Designing a nanobody against a Planctomycete-type cytochrome c domain protein

The target is a Cytochrome C Planctomycete-type domain-containing protein from unclassified Gammaproteobacteria.

Target sequence: MRHRRSIFGSLILSATVLVLSACDKAPPEPQVSFSKDVQPILARHCLECHAGGEGTKASGLKLTNYDEVMQGTKFGPVIKPGDSLSSTLMILVEGRANSAINMPHGDRPPLSAEEIKTLRLWIEQGAKNN

Starting nanobody, numbered sequentially along the chain: QVQLQESGGGLVQPGGSLRLSCTASESISSLDSVGWYRQISGKERELVARITVADGRTDYSDSVKGRFTITRDNTKNTVYLQMNSLKRGDTAVYYCNALRFRRGLFDSIWGQGTQVTVSS

All structures and binding outcomes here are computational predictions, and none has been measured.

1. Problem: What happens when the nanobody's Asp55 in CDR2 changes to Tyr and its Leu105 in CDR3 changes to Gly?

Solution: The pair is predicted to be strongly deleterious. In the starting design, Leu105 rests against the target's Phe75, Gly76 and Thr88, while Asp55 only grazes the target's Asn98 and Ser99. The variant cannot be placed reliably on the target, so its contacts are unknown. Glycine removes a hydrophobic side chain and loosens the loop, a plausible cause, but the bulky tyrosine could also be responsible. The starting design remains the current lead.

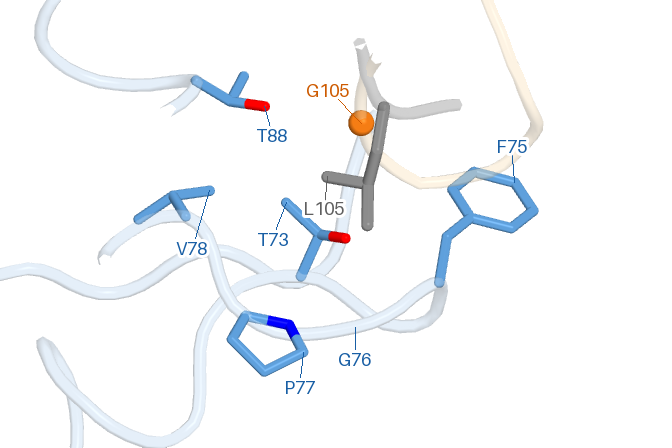
Leu105 to Gly, overlaid on the starting design's pose near target Phe75, Gly76 and Thr88, with the old side chain in gray, the new one in orange and target residues in blue. Dashes in these pictures mark polar contacts in a single prediction; a bond that most other predictions lack is treated as absent in the text.

2. Problem: What is the effect of Phe106 to Trp, in the nanobody's CDR3?

Solution: Predicted affinity is far lower. Phe106 nestles among the target's Ile91, Leu92, Ala97 and Ile101, and its backbone hydrogen-bonds to the target's Thr88. With tryptophan, no dependable binding arrangement emerges. This hydrophobic site probably suits a phenyl ring but lacks room for the larger indole. The substitution is dropped.

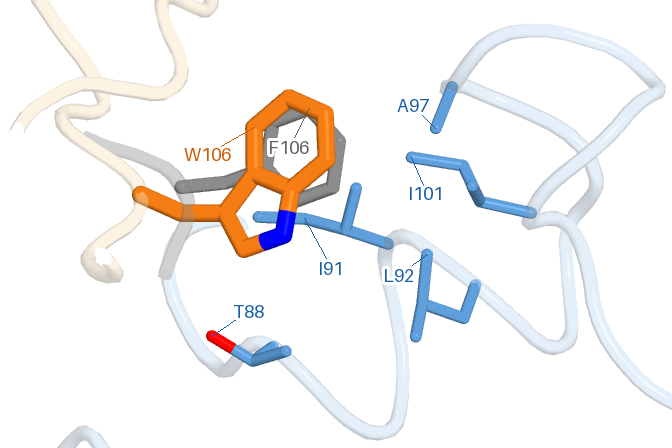
Phe106 to Trp beside target Thr88, Ile91, Leu92, Ala97 and Ile101.

3. Problem: How does Phe106 to Trp fare when combined with Thr52 to Ile in CDR2?

Solution: This combination is also predicted to be strongly deleterious. Thr52 lies against the target's Asn98 in the current lead, but the variant's position is again too uncertain to read new contacts. Since Trp106 does comparable damage alone, the trial says little about Ile52. Neither substitution is kept.

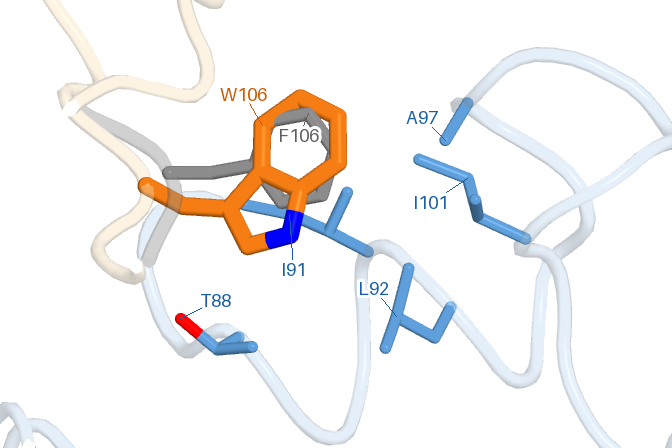
Phe106 to Trp in the double variant, with target Thr88, Ile91, Leu92, Ala97 and Ile101.

4. Problem: What follows from Arg50 to Gln together with Ala54 to Thr, both in CDR2?

Solution: Predicted affinity is higher. Arg50 presses against the target's Arg96, putting like charges together, whereas neutral Gln50 hydrogen-bonds to that residue's backbone. Ala54 hardly reaches the target's Asn98, but Thr54 forms a hydrogen bond with it. The nanobody's Tyr37 also gains a hydrogen bond to Arg96, while its Leu99 loses contact there. Relief of repulsion and the new polar contacts may both help, though their shares cannot be separated. The variant becomes the current lead.

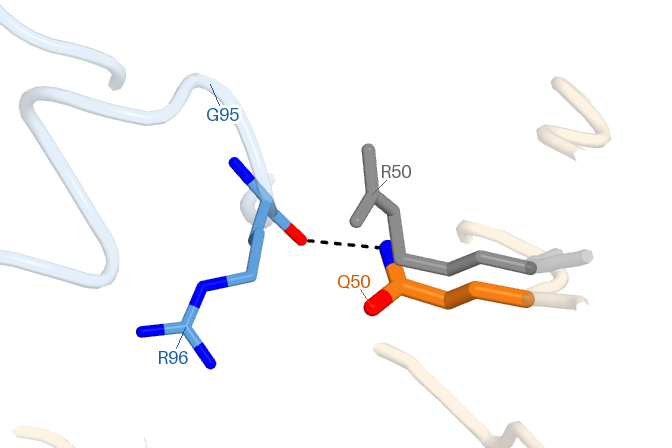
Arg50 to Gln next to target Gly95 and Arg96.

5. Problem: How does the current lead respond to Arg57 to Glu in CDR2 plus Phe101 to Trp in CDR3?

Solution: Together they are predicted to be deleterious. Arg57 hydrogen-bonds to the backbone of the target's Gly95 and Ala97. Glutamate, which cannot donate such bonds to carbonyl oxygens, finds no stable contact, and the bond from the nanobody's Thr54 to the target's Asn98 disappears too. Trp101 touches the target's Ile101 just as Phe101 does. The contacts point toward position 57, although this pair does not isolate it. Both substitutions are discarded.

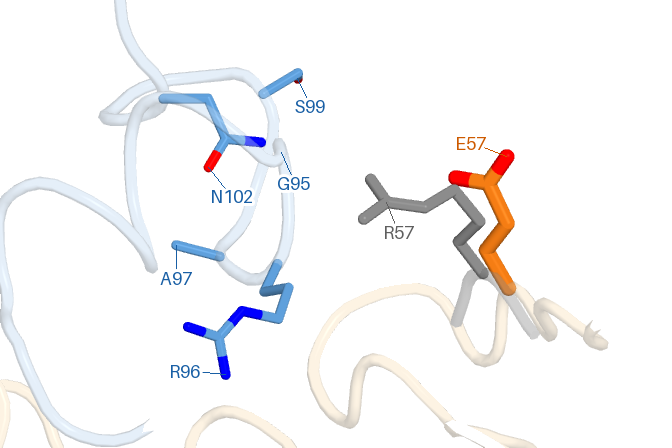
Arg57 to Glu near target Gly95, Arg96, Ala97, Ser99 and Asn102.

6. Problem: What does Arg57 to Gly do on its own?

Solution: It lowers predicted affinity. As with glutamate, the bonds to the target's Gly95 and Ala97 vanish, along with the bond between the nanobody's Thr54 and the target's Asn98. No negative charge is introduced here, so losing arginine's long, hydrogen-donating side chain appears sufficient to unsettle this part of CDR2. Arg57 stays.

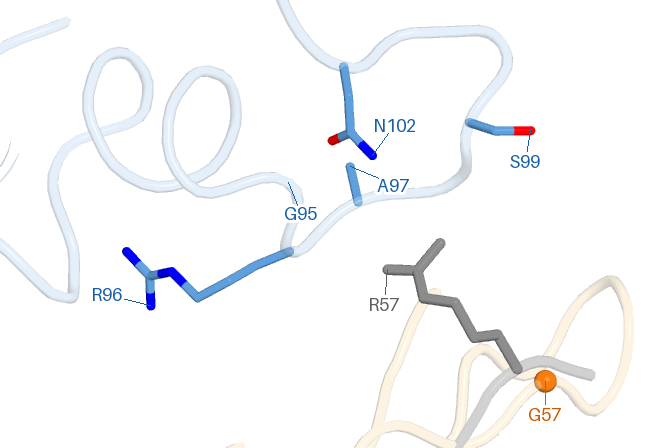
Arg57 to Gly near target Gly95, Arg96, Ala97, Ser99 and Asn102.

7. Problem: What comes of Leu99 to Tyr in the nanobody's CDR3?

Solution: The substitution is predicted to be deleterious. Leu99 sits against Ile91 in a target helix. Tyrosine preserves that contact and adds both packing and a hydrogen bond with the target's Arg96. These contacts do not explain the result, though the rigid ring may fit less comfortably than leucine. The current lead keeps Leu99.

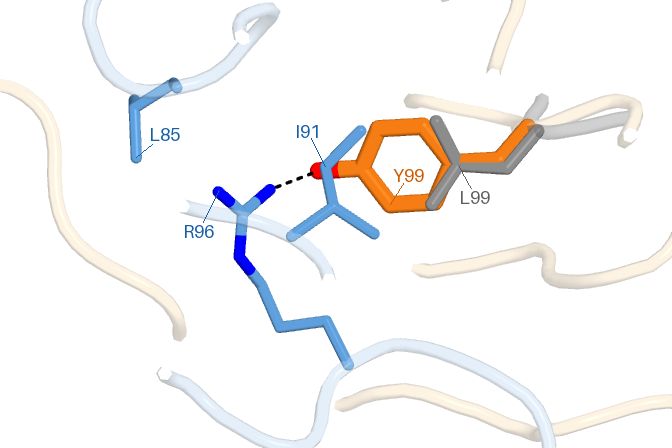
Leu99 to Tyr among target Leu85, Ile91 and Arg96.

8. Problem: What is the result of Val34 to Met in CDR1 alongside Gln50 to Arg in CDR2?

Solution: Predicted affinity falls. Neither valine nor methionine at position 34 makes a lasting contact with the target. Restoring Arg50 trades glutamine's hydrogen bond to the backbone of the target's Arg96 for simple packing, and the nanobody's Tyr37 loses its bond to Arg96. A positive charge here is the likelier culprit, although Met34 could affect the nanobody internally. Neither change goes forward.

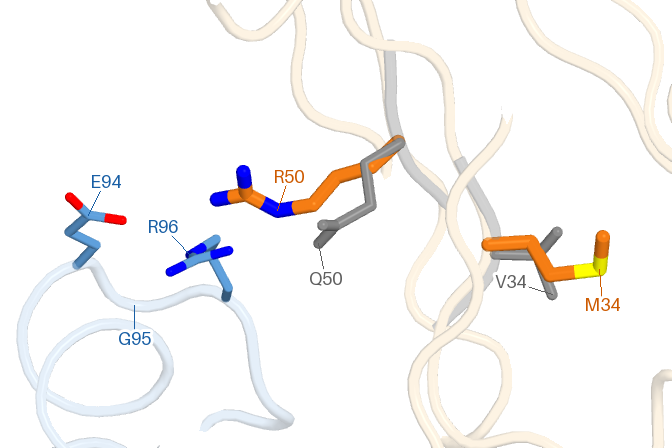
Gln50 to Arg and Val34 to Met, shown with target Glu94, Gly95 and Arg96.

9. Problem: And if Gln50 to Arg is paired with Thr54 to Ser?

Solution: This pair, too, is predicted to be deleterious. Arg50 puts its charge close to the target's Arg96, which loses its hydrogen bonds with the nanobody's Gln50 and Tyr37. Ser54 retains a hydroxyl but only brushes the target's Asn98, so threonine's methyl group may help orient the bond. Both changes could contribute, and the recurring pattern at position 50 suggests charge repulsion. The current lead stands.

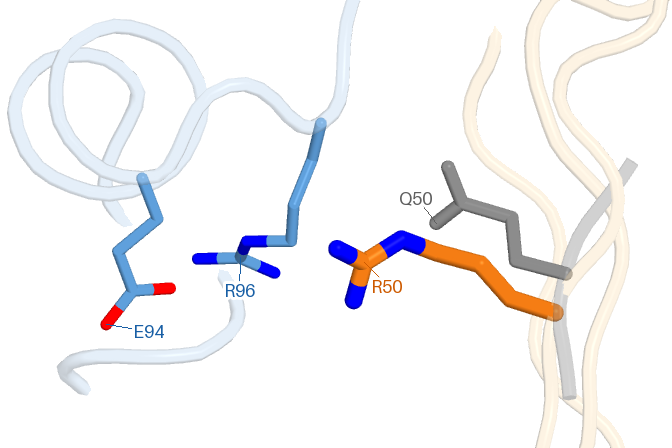
Gln50 to Arg beside target Glu94 and Arg96.

10. Problem: How does Ser108 to Ala in CDR3 affect the design?

Solution: It is predicted to be beneficial. Ser108 both touches and hydrogen-bonds to the target's Ser86, whereas alanine keeps only the packing. The contacts alone do not account for the gain. One possibility is that the bond barely repays the cost of stripping water from the hydroxyl, so a methyl group serves better. Ala108 joins the current lead.

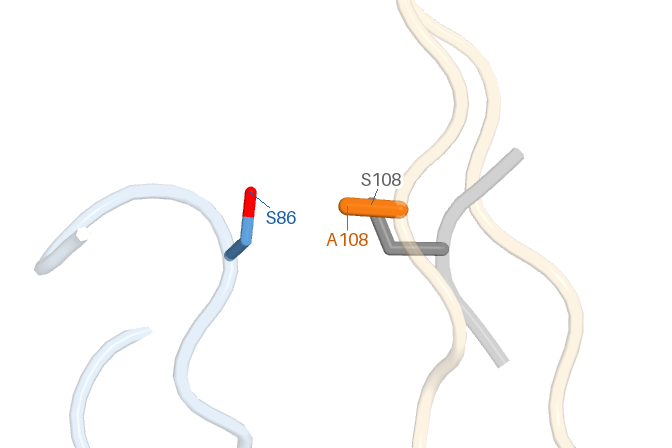
Ser108 to Ala against target Ser86.

11. Problem: What happens with Gln50 to Leu in CDR2 and Arg103 to Ser in CDR3?

Solution: Predicted affinity is lower. Leu50 lies against the target's Arg96 but cannot reproduce glutamine's hydrogen bond. Arg103 leans on the target's Phe75, a ring that suits arginine's long, flat-ended side chain, and short Ser103 scarcely reaches it. Elsewhere, the nanobody's Leu99 regains contact with Arg96, while its Glu44 loses a salt bridge to the target's Arg120. With these changes intertwined, neither substitution can take the blame alone, and both are set aside.

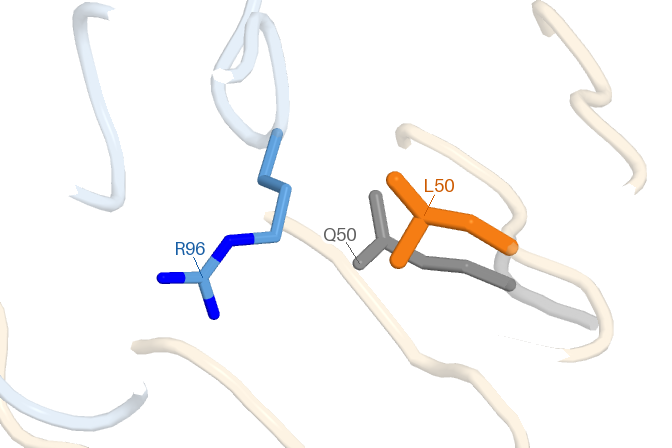
Gln50 to Leu next to target Arg96.

12. Problem: What is the effect of Phe101 to Met in the nanobody's CDR3?

Solution: Predicted affinity rises. Both side chains contact the target's Ile101, and the salt bridge from the nanobody's Glu44 to the target's Arg120 drops out, so the contacts offer no clear reason. Flexible methionine may mold to the branched isoleucine better than an aromatic ring does. Met101 is carried forward in the current lead.

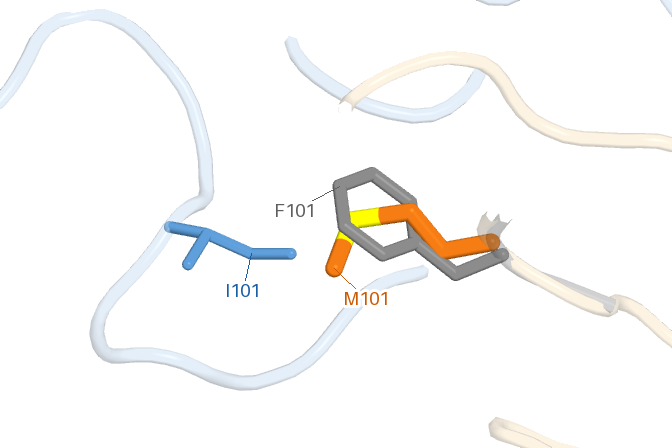
Phe101 to Met in the nanobody, beside target Ile101.

13. Problem: How does Gln50 to Met fare as a single substitution?

Solution: It is predicted to be neutral. Methionine replaces the hydrogen bond to the backbone of the target's Arg96 with packing against that residue. The bond therefore seems dispensable, and being uncharged may matter more here. The earlier leucine variant does not contradict this, since it also lacks Arg103. The current lead retains Gln50.

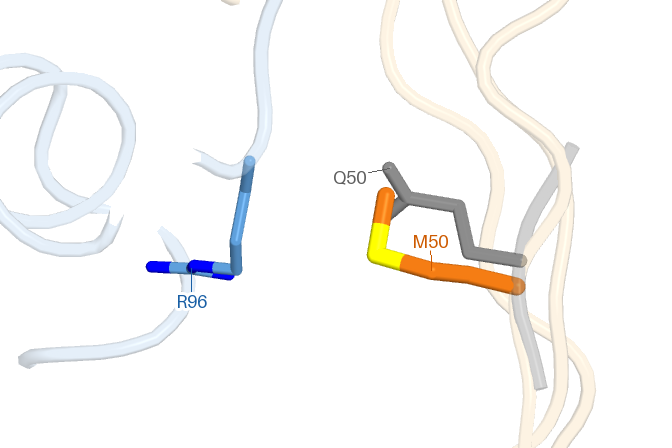
Gln50 to Met next to target Arg96.

14. Problem: What do Thr52 to Ile and Thr58 to Leu, both in CDR2, do together?

Solution: The pair is predicted to be beneficial. In the current lead, Thr52 only skims the target's Arg96, Ala97 and Asn98, while the larger, nonpolar Ile52 settles against Ala97 and Asn98. Position 58 makes no consistent target contact before or after, and the nanobody's Gln50 loses its bond to the Arg96 backbone. Closer packing at position 52 is a reasonable explanation, but an indirect effect of Leu58 remains possible. Both enter the current lead.

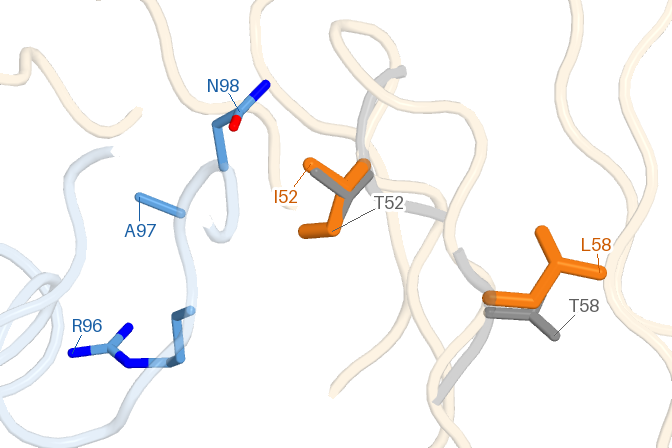
Thr52 to Ile and Thr58 to Leu, shown with target Arg96, Ala97 and Asn98.

15. Problem: What follows from Gly104 to Ser plus Phe106 to Met in CDR3?

Solution: Predicted affinity is lower. Met106 keeps the backbone hydrogen bond to the target's Thr88 and packs against Thr88 and Ile91, but gives up phenylalanine's contacts with Leu92, Ala97 and Ile101. Ser104 just brushes the target's Phe75 and Thr88, adding little over glycine's faint contact with Thr88. The nanobody's Asp55 gains a hydrogen bond to the target's Asn98 and its Leu99 touches Arg96 again, while its Arg57 loses a bond to the target's Ser99. Methionine probably underfills the hydrophobic site, though serine could also constrain the loop. Neither is adopted.

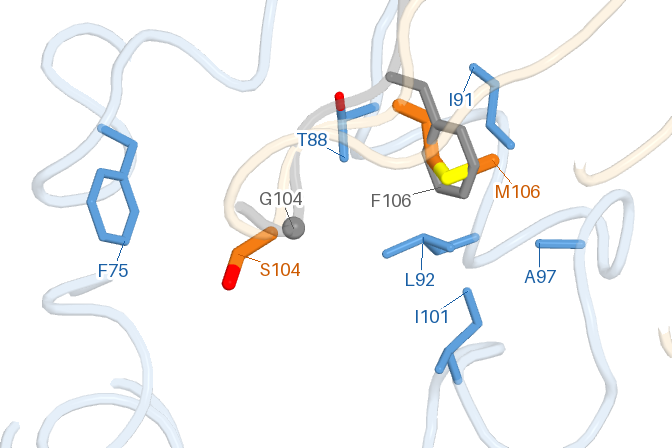
Phe106 to Met and Gly104 to Ser, with target Phe75, Thr88, Ile91, Leu92, Ala97 and Ile101.

The best design overall comes from trial 14. It carries Arg50 to Gln, Thr52 to Ile, Ala54 to Thr, Thr58 to Leu, Phe101 to Met and Ser108 to Ala. Its interface is modelled with confidence, and its predicted affinity is far higher than that of the starting design.

Final sequence: QVQLQESGGGLVQPGGSLRLSCTASESISSLDSVGWYRQISGKERELVAQIIVTDGRLDYSDSVKGRFTITRDNTKNTVYLQMNSLKRGDTAVYYCNALRMRRGLFDAIWGQGTQVTVSS

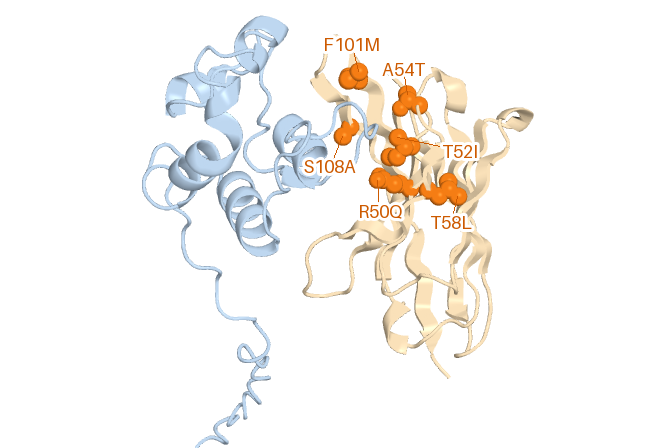
The final complex, with the target in pale blue, the nanobody in pale orange and side chains that differ from the start as orange spheres.

For this target, the predictions favor a close hydrophobic fit from CDR3. The nanobody's Phe106 occupies the site formed by the target's Ile91, Leu92, Ala97 and Ile101. Around it, the favored pairings, nanobody residue first, are Leu99 with Ile91, flexible Met101 with Ile101, Arg103 and Leu105 with Phe75, and small Ala108 with Ser86.

Along the target's loop from Gly95 to Ser99, the predictions favor Arg57 in CDR2 as a donor to the backbone, Thr54 as a hydrogen-bond partner for Asn98, nonpolar Ile52 for packing, and uncharged glutamine or methionine at position 50. The framework's Tyr37, Arg45 and Trp110 cover the target's Leu85, and Glu44 pairs with the target's Arg120, although none of these is varied.

The clearest substitutions to avoid, by prediction, are tryptophan at 106, tyrosine at 99 and loss of Arg57. Paired trials also caution against arginine at 50, methionine at 106 and shortening the side chains at 103 or 105. Throughout, a suitable shape and charge appear to count for more than an added hydrogen bond.